Designing a minibinder against a BrnT family toxin

The starting design is an 84-residue helical minibinder that sits against a bacterial BrnT family toxin, mainly through its third and fourth helices.

Target sequence: MADAWDRFEWDDESRKNGNVQHLRDHGIEPEEAEECFFHDYRYASDDREFDDIYVLDGRTDRGRRLRIVFQDKGNGLARVITGWELKEKKKGRR

Starting binder sequence: QKLSLEEFFEKDGPDIVREINEKYGTRLTLDNFKGALSADPEDMFSALGIDPKEASDEAAMMRVVDARKAMRRTVAEFRAEQAQ

Backbone model:
């Protein structure tokens, strides 16, 4: 089975502790988080056999580098939990 | 003798939680361990005891994610052992 998520679960924007508000508190719009799934990304944690929580490092359409923590809900559905903009750690390419 | 999952949490859970907390630098409880099997992600964040004094939100969250994975691996190993 390919690891492909193309549907997303978002809480109502008005929900105080919902995932939309949590991402916005980190300066990330839901659309930006979704974009990371449609560009090249890599897993930041690879122990997927025992857990439905995944961490990916991806980028938005505009090139923001984001780390996204999400739950695999099955059937291509992802629920984003939180995320952060990744800071440049190395200046050169490696 | 086989154990139910509830008996496993009661018998072995406290020691496992202590070991995981030591390894990952977390302050999780036995209730957090039981909740690591939950499908409710909002409860996971608050229930997993992120310590805001440890680092940026990212570093604290990654420690909690790693601890949750360890907890879930432990349950999977227990279940596999019971199925023998």
């Amino acid at each position: 089975m390919a690891d492909a998520w193309d549907r997303f679960e978002w809480d109502d924007e008005s929900r105080k502790n919902g995932n939309v508000q949590h991402l916005r508190d980190h300066g990330i719009e839901p659309e930006e988080a979704e974009e990371c799934f449609f560009h090249d990304y890599r897993y930041a944690s690879d122990d997927r056999e025992f857990d439905d929580i995944y961490v990916l490092d991806g980028r938005t359409d505009r090139g923001r580098r984001l780390r996204i923590v999400f739950q695999d809900k099955g059937n291509g559905l992802a629920r984003v939990i939180t995320g952060w903009e990744l800071k440049e750690k190395k200046k050169g390419r490696r | 003798q086989k154990l139910s999952l509830e008996e496993f949490f009661e018998k072995d859970g406290p020691d496992i939680v202590r070991e995981i907390n030591e390894k990952y630098g977390t302050r999780l409880t036995l209730d957090n361990f039981k909740g690591a099997l939950s499908a409710d992600p909002e409860d996971m964040f608050s229930a997993l005891g992120i310590d805001p004094k440890e680092a940026s939100d990212e570093a604290a969250m990654m420690r909690v994610v790693d601890a949750r994975k360890a907890m879930r691996r432990t349950v999977a190993e227990f279940r596999a052992e019971q199925a023998q």

Binder helix 3 lies against target His22, Ile53, Arg79 and Ile81. Binder helix 4 runs from target Trp84 past Val55 to the loop holding Phe50, Asp51 and Asp52. All structures are computed, and each binding change is a structure prediction model's estimate for that variant's interface, not a measurement. Every mutation is in the binder, and each variant is built on and compared with the incumbent, the best design so far.

1. Q: Binder Asp66, in helix 4, only grazes target Ser45. What does Asp66→Asn do? A: The modelled interface improves, and this variant becomes the incumbent. The binder shifts, and Asn66 rests against target Asp46 and hydrogen-bonds to its backbone. A neutral amide probably suits this acidic stretch because it can donate a hydrogen bond and avoids charge repulsion.

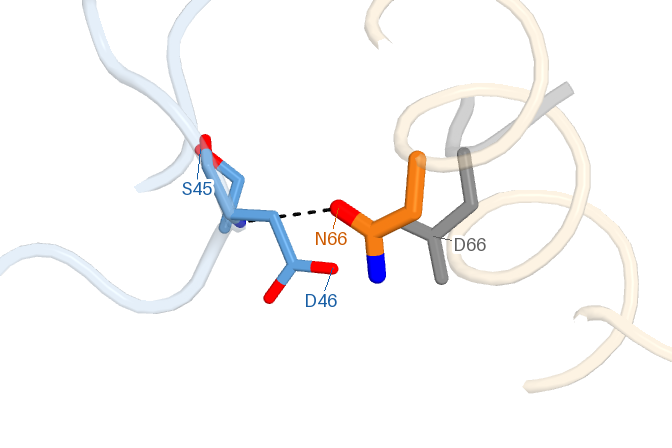
Asp66→Asn beside target Ser45 and Asp46, with the old side chain gray, the new one orange and target residues blue. Dashes in these pictures mark polar contacts in a single prediction; the text goes by what most predictions agree on, which may be fewer bonds.

2. Q: Binder Glu54 brushes target His26, and binder Met62 touches target Val55. Binder Arg72 lies against target Phe50, hydrogen-bonds to its backbone and pairs with target Asp51. How does Glu54→Ser + Met62→Arg + Arg72→Lys fare? A: Predicted binding is much weaker, with no reliable placement of the binder. A charge beside valine or the loss of arginine's broad hydrogen-bonding group could be responsible, but the mutations cannot be separated.

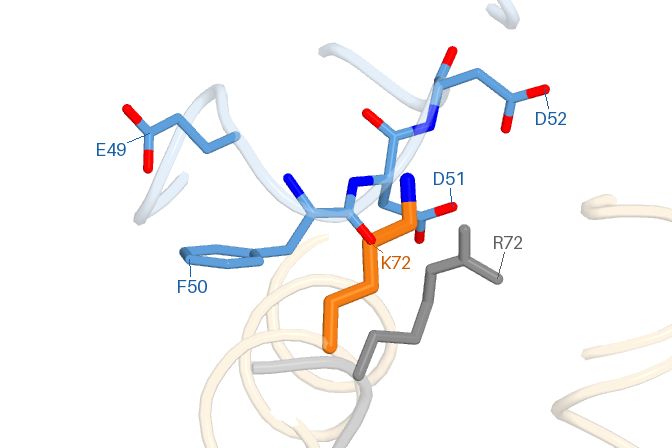
Arg72→Lys laid onto the earlier pose, with target Glu49, Phe50, Asp51 and Asp52.

3. Q: Binder Glu42, in helix 3, forms a salt bridge with target Arg79 and touches target Ile81. What follows from Glu42→Leu? A: The modelled interaction gets much weaker. Leucine nestles against target Asn19, His22 and Ile81, but the salt bridge is gone and binder Phe45 leaves target Ile53. In this setting, the new packing apparently cannot repay those losses.

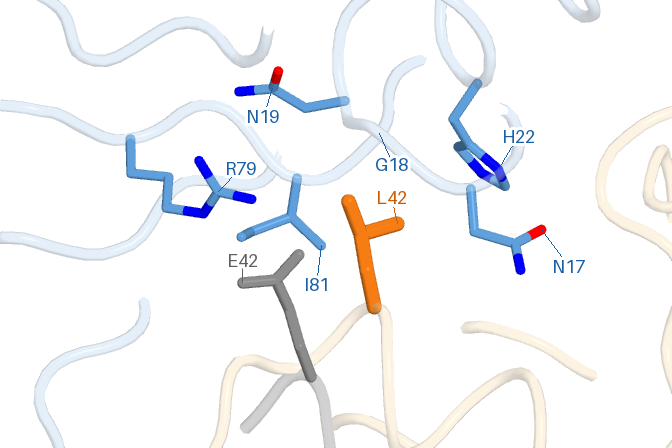
Glu42→Leu with target Asn17, Gly18, Asn19, His22, Arg79 and Ile81.

4. Q: Binder Met71, in helix 4, has no steady contact with the target. Does Met71→Leu matter? A: It is predicted to diminish binding. Leucine makes no steady contact either, yet binder Glu42 loses target Ile81, and binder Phe45 loses target Ile53 and Ile81. The effect is presumably indirect, perhaps through how the binder's helices fit together.

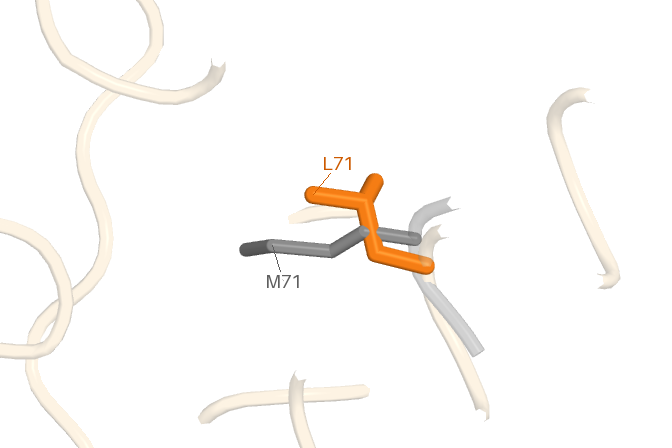
Met71→Leu, with no target residue close enough to draw.

5. Q: Binder Asp57, early in helix 4, lacks a steady target contact, while binder Glu42 pairs with target Arg79. What about Glu42→Leu + Asp57→Pro? A: The modelled interface deteriorates sharply, and the binder's position becomes uncertain. Leu42 alone is already costly on this incumbent, so proline's share is unclear.

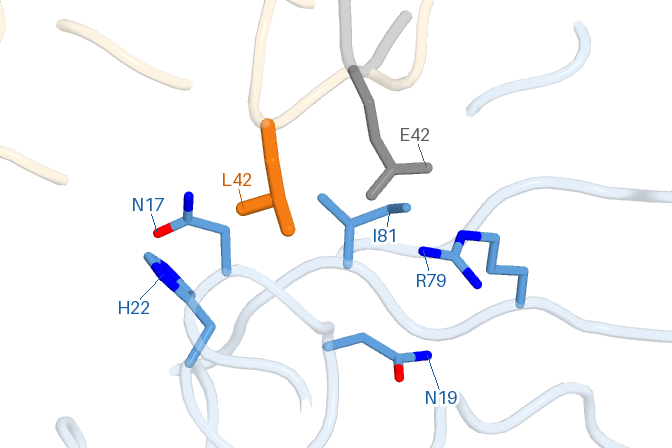
Glu42→Leu with target Asn17, Asn19, His22, Arg79 and Ile81.

6. Q: Binder Ala55, in the loop before helix 4, makes no lasting target contact. What happens when it changes along with the partner of target Arg79, in Glu42→Leu + Ala55→Glu? A: Predicted binding is weaker. Leu42 only skims target Asp11 and Arg79, and Glu55 grazes target His26. The salt bridge at binder position 42 seems to be given up for little in return, though the contacts do not explain why the drop is smaller than with Leu42 alone.

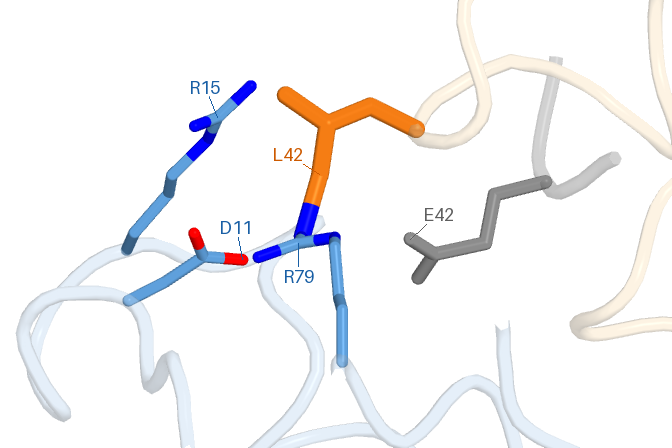
Glu42→Leu, with the old binder laid onto the new pose, beside target Asp11, Arg15 and Arg79.

7. Q: Binder Ile50, in a loop, has no steady target contact, nor does binder Asp57, whereas binder Glu42 meets target Arg79 and Ile81. How does Glu42→Leu + Ile50→Val + Asp57→Pro do? A: The combination is predicted to diminish binding greatly, and no dependable arrangement emerges. Trimming a methyl group from position 50 does not rescue the other two mutations.

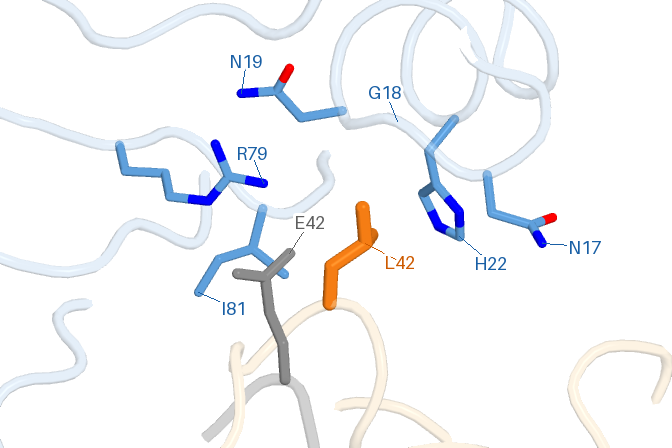
Glu42→Leu with target Asn17, Gly18, Asn19, His22, Arg79 and Ile81.

8. Q: Binder Asp57 has no regular partner on the target. What does Asp57→Pro do alone? A: The modelled interaction gets far weaker, and the binder cannot be placed with confidence. Lost contacts offer no explanation. Proline restricts the backbone, which may not suit the way this incumbent holds the start of helix 4.

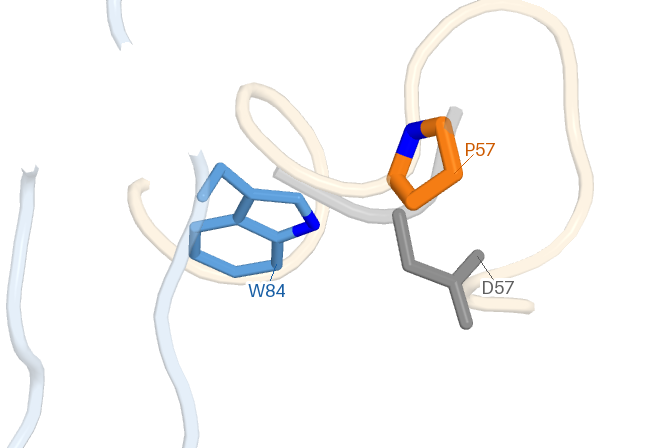
Asp57→Pro near target Trp84.

9. Q: Binder Ala55 does not steadily touch the target. What is the effect of Ala55→Glu by itself? A: The modelled interface deteriorates. Glu55 gains a backbone hydrogen bond with target Trp84, but binder Phe45 and Lys69 slip off target Ile53, and binder Arg72 loses its hydrogen bond to target Phe50. The local gain seems to be outweighed by losses elsewhere.

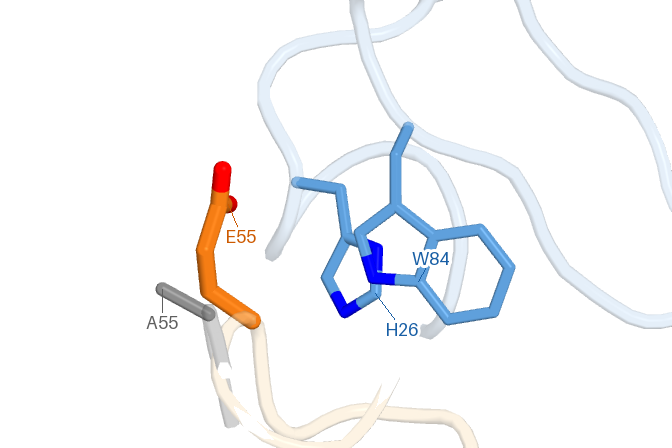
Ala55→Glu with target His26 and Trp84.

10. Q: Along binder helix 4, Met62, Val65 and Ala76 rest on target Val55, Ile53 and Phe50, respectively. What comes of Met62→Lys + Val65→Leu + Ala76→Glu? A: Predicted binding is far weaker, with no trustworthy pose. Placing charges against nonpolar groups and enlarging the valine could each hurt, but none can be singled out.

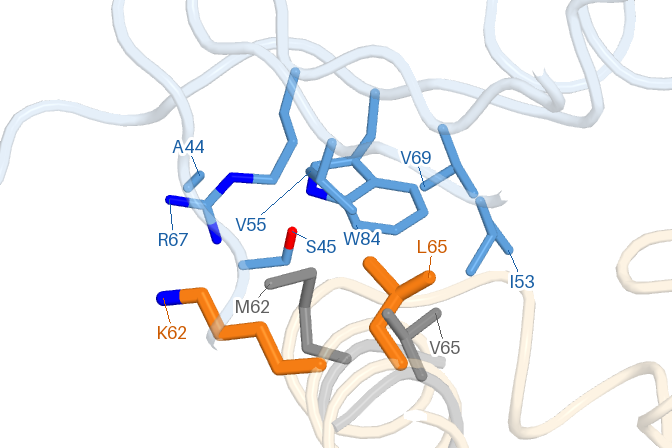
Val65→Leu and Met62→Lys laid onto the earlier pose, with target Ala44, Ser45, Ile53, Val55, Arg67, Val69 and Trp84.

11. Q: Binder Val65 sits against target Ile53. How does the smaller side chain of Val65→Ala fare? A: The modelled interface deteriorates severely, and the binder has no settled position. Alanine probably leaves a gap against the target's hydrophobic strands.

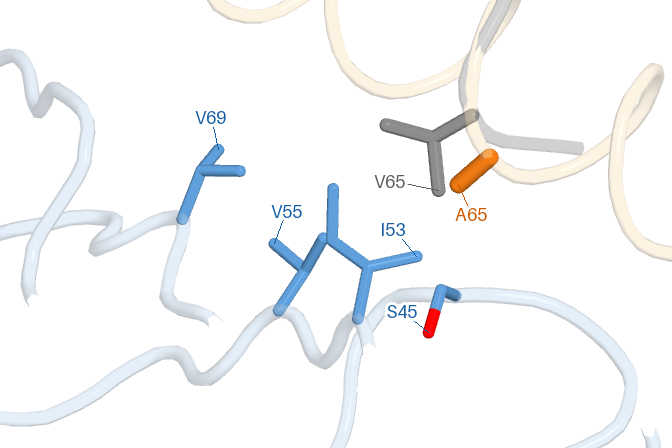
Val65→Ala laid onto the earlier pose, with target Ser45, Ile53, Val55 and Val69.

12. Q: Binder Val65 touches target Ile53, and binder Lys69 lies against target Asp47 and Ile53, hydrogen-bonding to their backbones. What does Val65→Leu + Lys69→Ile give? A: The modelled interaction gets much weaker, leaving the pose in doubt. Isoleucine cannot make lysine's side-chain hydrogen bonds, and leucine may fit poorly where valine sits. Either could be the cause.

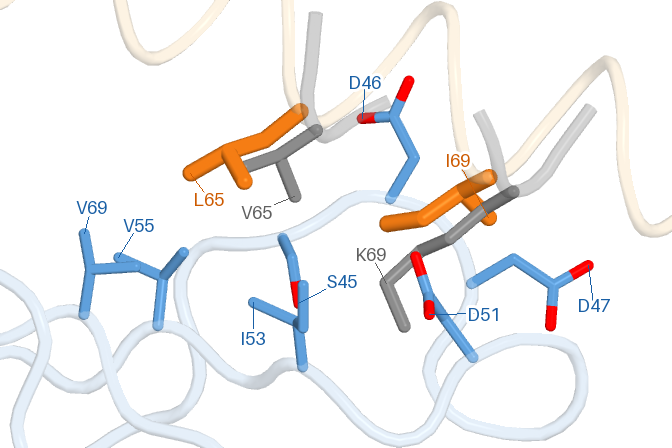
Lys69→Ile and Val65→Leu with target Ser45, Asp46, Asp47, Asp51, Ile53, Val55 and Val69.

13. Q: Binder Glu58, in helix 4, forms a salt bridge with target Arg67 and leans on target Trp84. What about Glu58→Ile? A: This is predicted to diminish binding sharply, and no convincing complex forms in the model. Isoleucine cannot pair with arginine, and its branched shape may sit less well against the tryptophan.

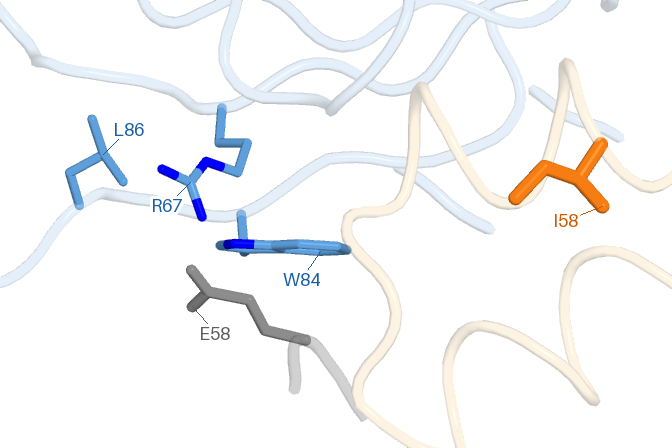
Glu58→Ile laid onto the earlier pose, with target Arg67, Trp84 and Leu86.

14. Q: Binder Arg73, in helix 4, pairs with target Asp47 and lies against target Phe50. How does Arg73→Lys compare? A: Predicted binding is weaker. Lysine keeps the Phe50 contact but loses the salt bridge, while binder Phe45 and Lys69 lose their packing against target Ile53. Arginine's reach and shape appear to matter as well as its charge.

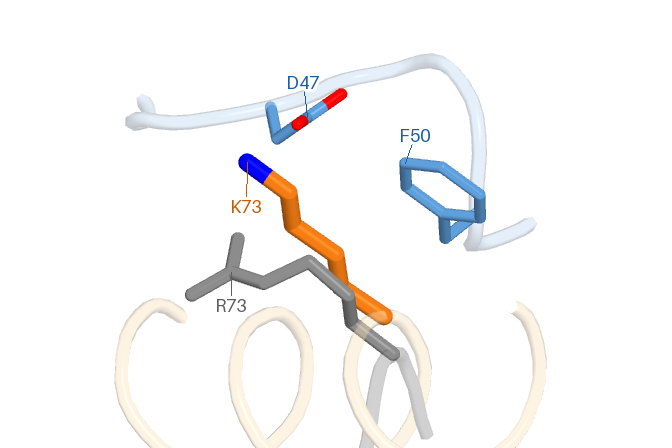
Arg73→Lys with target Asp47 and Phe50.

15. Q: Binder Met61, in helix 4, contacts target Val69, Thr82 and Trp84, and binder Glu42 contacts target Arg79 and Ile81. What results from Glu42→Leu + Met61→Gly? A: The modelled interaction gets much stronger, and both mutations join the incumbent. The binder shifts, with Gly61 just brushing target Trp84 and Leu42 settling among target Gly18, Asn19, His22, Arg79 and Ile81. Binder Asp40 takes over the salt bridge to target Arg79. Removing methionine's bulk may allow a seating that suits leucine, which is costly alone. Gly61 is not tested by itself, so its separate contribution is unknown.

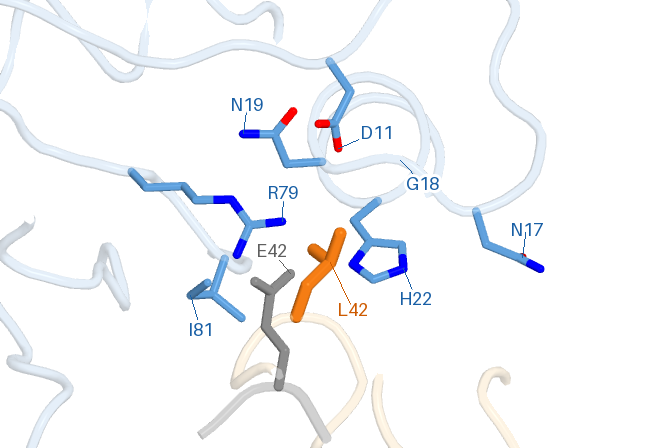
Glu42→Leu with target Asp11, Asn17, Gly18, Asn19, His22, Arg79 and Ile81.

16. Q: In the new incumbent, binder Val65 only lightly touches target Ile53, Val55 and Trp84. What does Val65→Ala do here? A: Predicted binding is again much weaker, with no reliable placement. Even with such light contacts, valine may be filling space that alanine leaves empty.

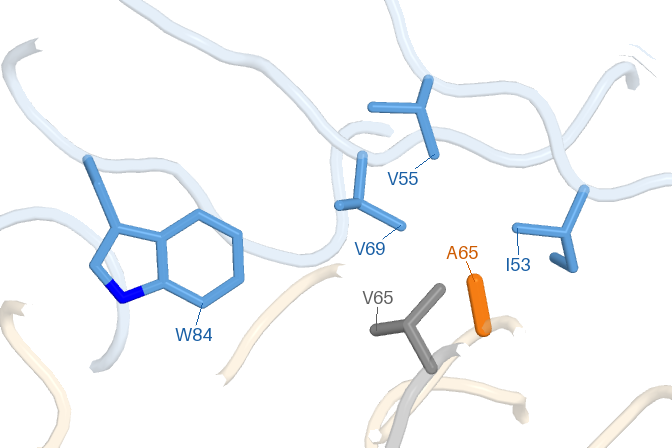
Val65→Ala with target Ile53, Val55, Val69 and Trp84.

17. Q: Binder Phe9, in helix 1, and binder Thr26, in a loop, have no steady target contacts, while binder Asp57 now grazes target Trp84. How does Phe9→Leu + Thr26→Val + Asp57→Pro fare? A: The set is predicted to boost binding and is carried forward. Pro57 rests against target His26, while Leu9 and Val26 still make no steady contact. Binder Phe45 meets target His22, and binder Val65 closes onto target Val55 and Val69. The shifted pose may now accommodate proline, but the gain cannot be assigned to any one mutation.

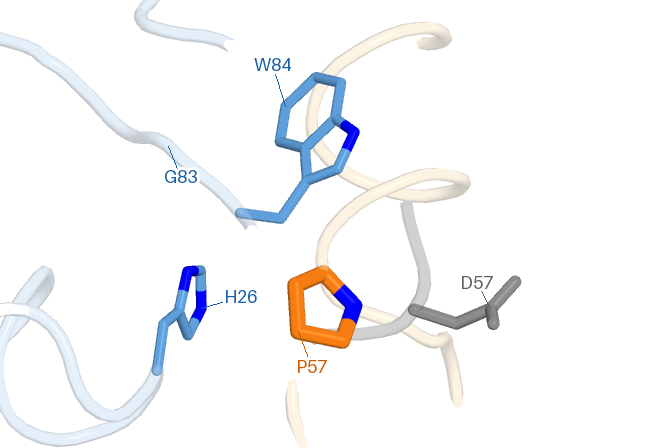
Asp57→Pro with target His26, Gly83 and Trp84.

The best design overall is variant 17, carrying Phe9→Leu + Thr26→Val + Glu42→Leu + Asp57→Pro + Met61→Gly + Asp66→Asn. Its predicted binding is much stronger than the starting design's, and its interface is modelled with confidence.

Final binder sequence: QKLSLEEFLEKDGPDIVREINEKYGVRLTLDNFKGALSADPLDMFSALGIDPKEASPEAAGMRVVNARKAMRRTVAEFRAEQAQ

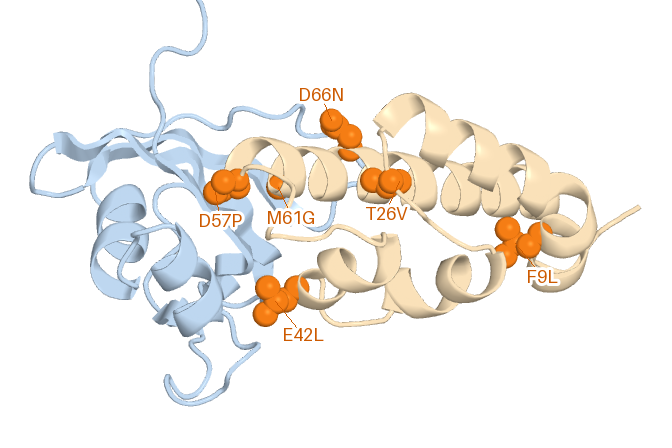
The whole final complex, with the target pale blue, the binder pale orange and side chains that differ from the start as orange spheres.

The predictions favor a nonpolar center with polar partners around it. Binder Pro41, Leu42 and Phe45 together cover target Ile81, His22 and their neighbors, while acidic binder Asp40 pairs with target Arg79. Along binder helix 4, Glu58 and Met62 lie against target Trp84, and Val65 fits against target Val55 and Val69. The target's acidic loop calls for long basic side chains: binder Arg68 and Arg72 pair with target Asp52, and binder Lys69 with target Asp51. Target Phe50 is covered by binder Arg72, Arg73 and Ala76. At binder position 66, neutral asparagine is preferred to aspartate.

Among binder mutations, the predictions argue against shrinking Val65, replacing Glu58 with isoleucine or exchanging Arg73 for lysine, and they also disfavor Glu55 and Leu71, at positions that had no steady target contact. Leu42 and Pro57 are poor choices alone in the earlier pose and appear in improved designs only alongside Gly61, so they are best kept in that combination, with an acidic partner in place for target Arg79.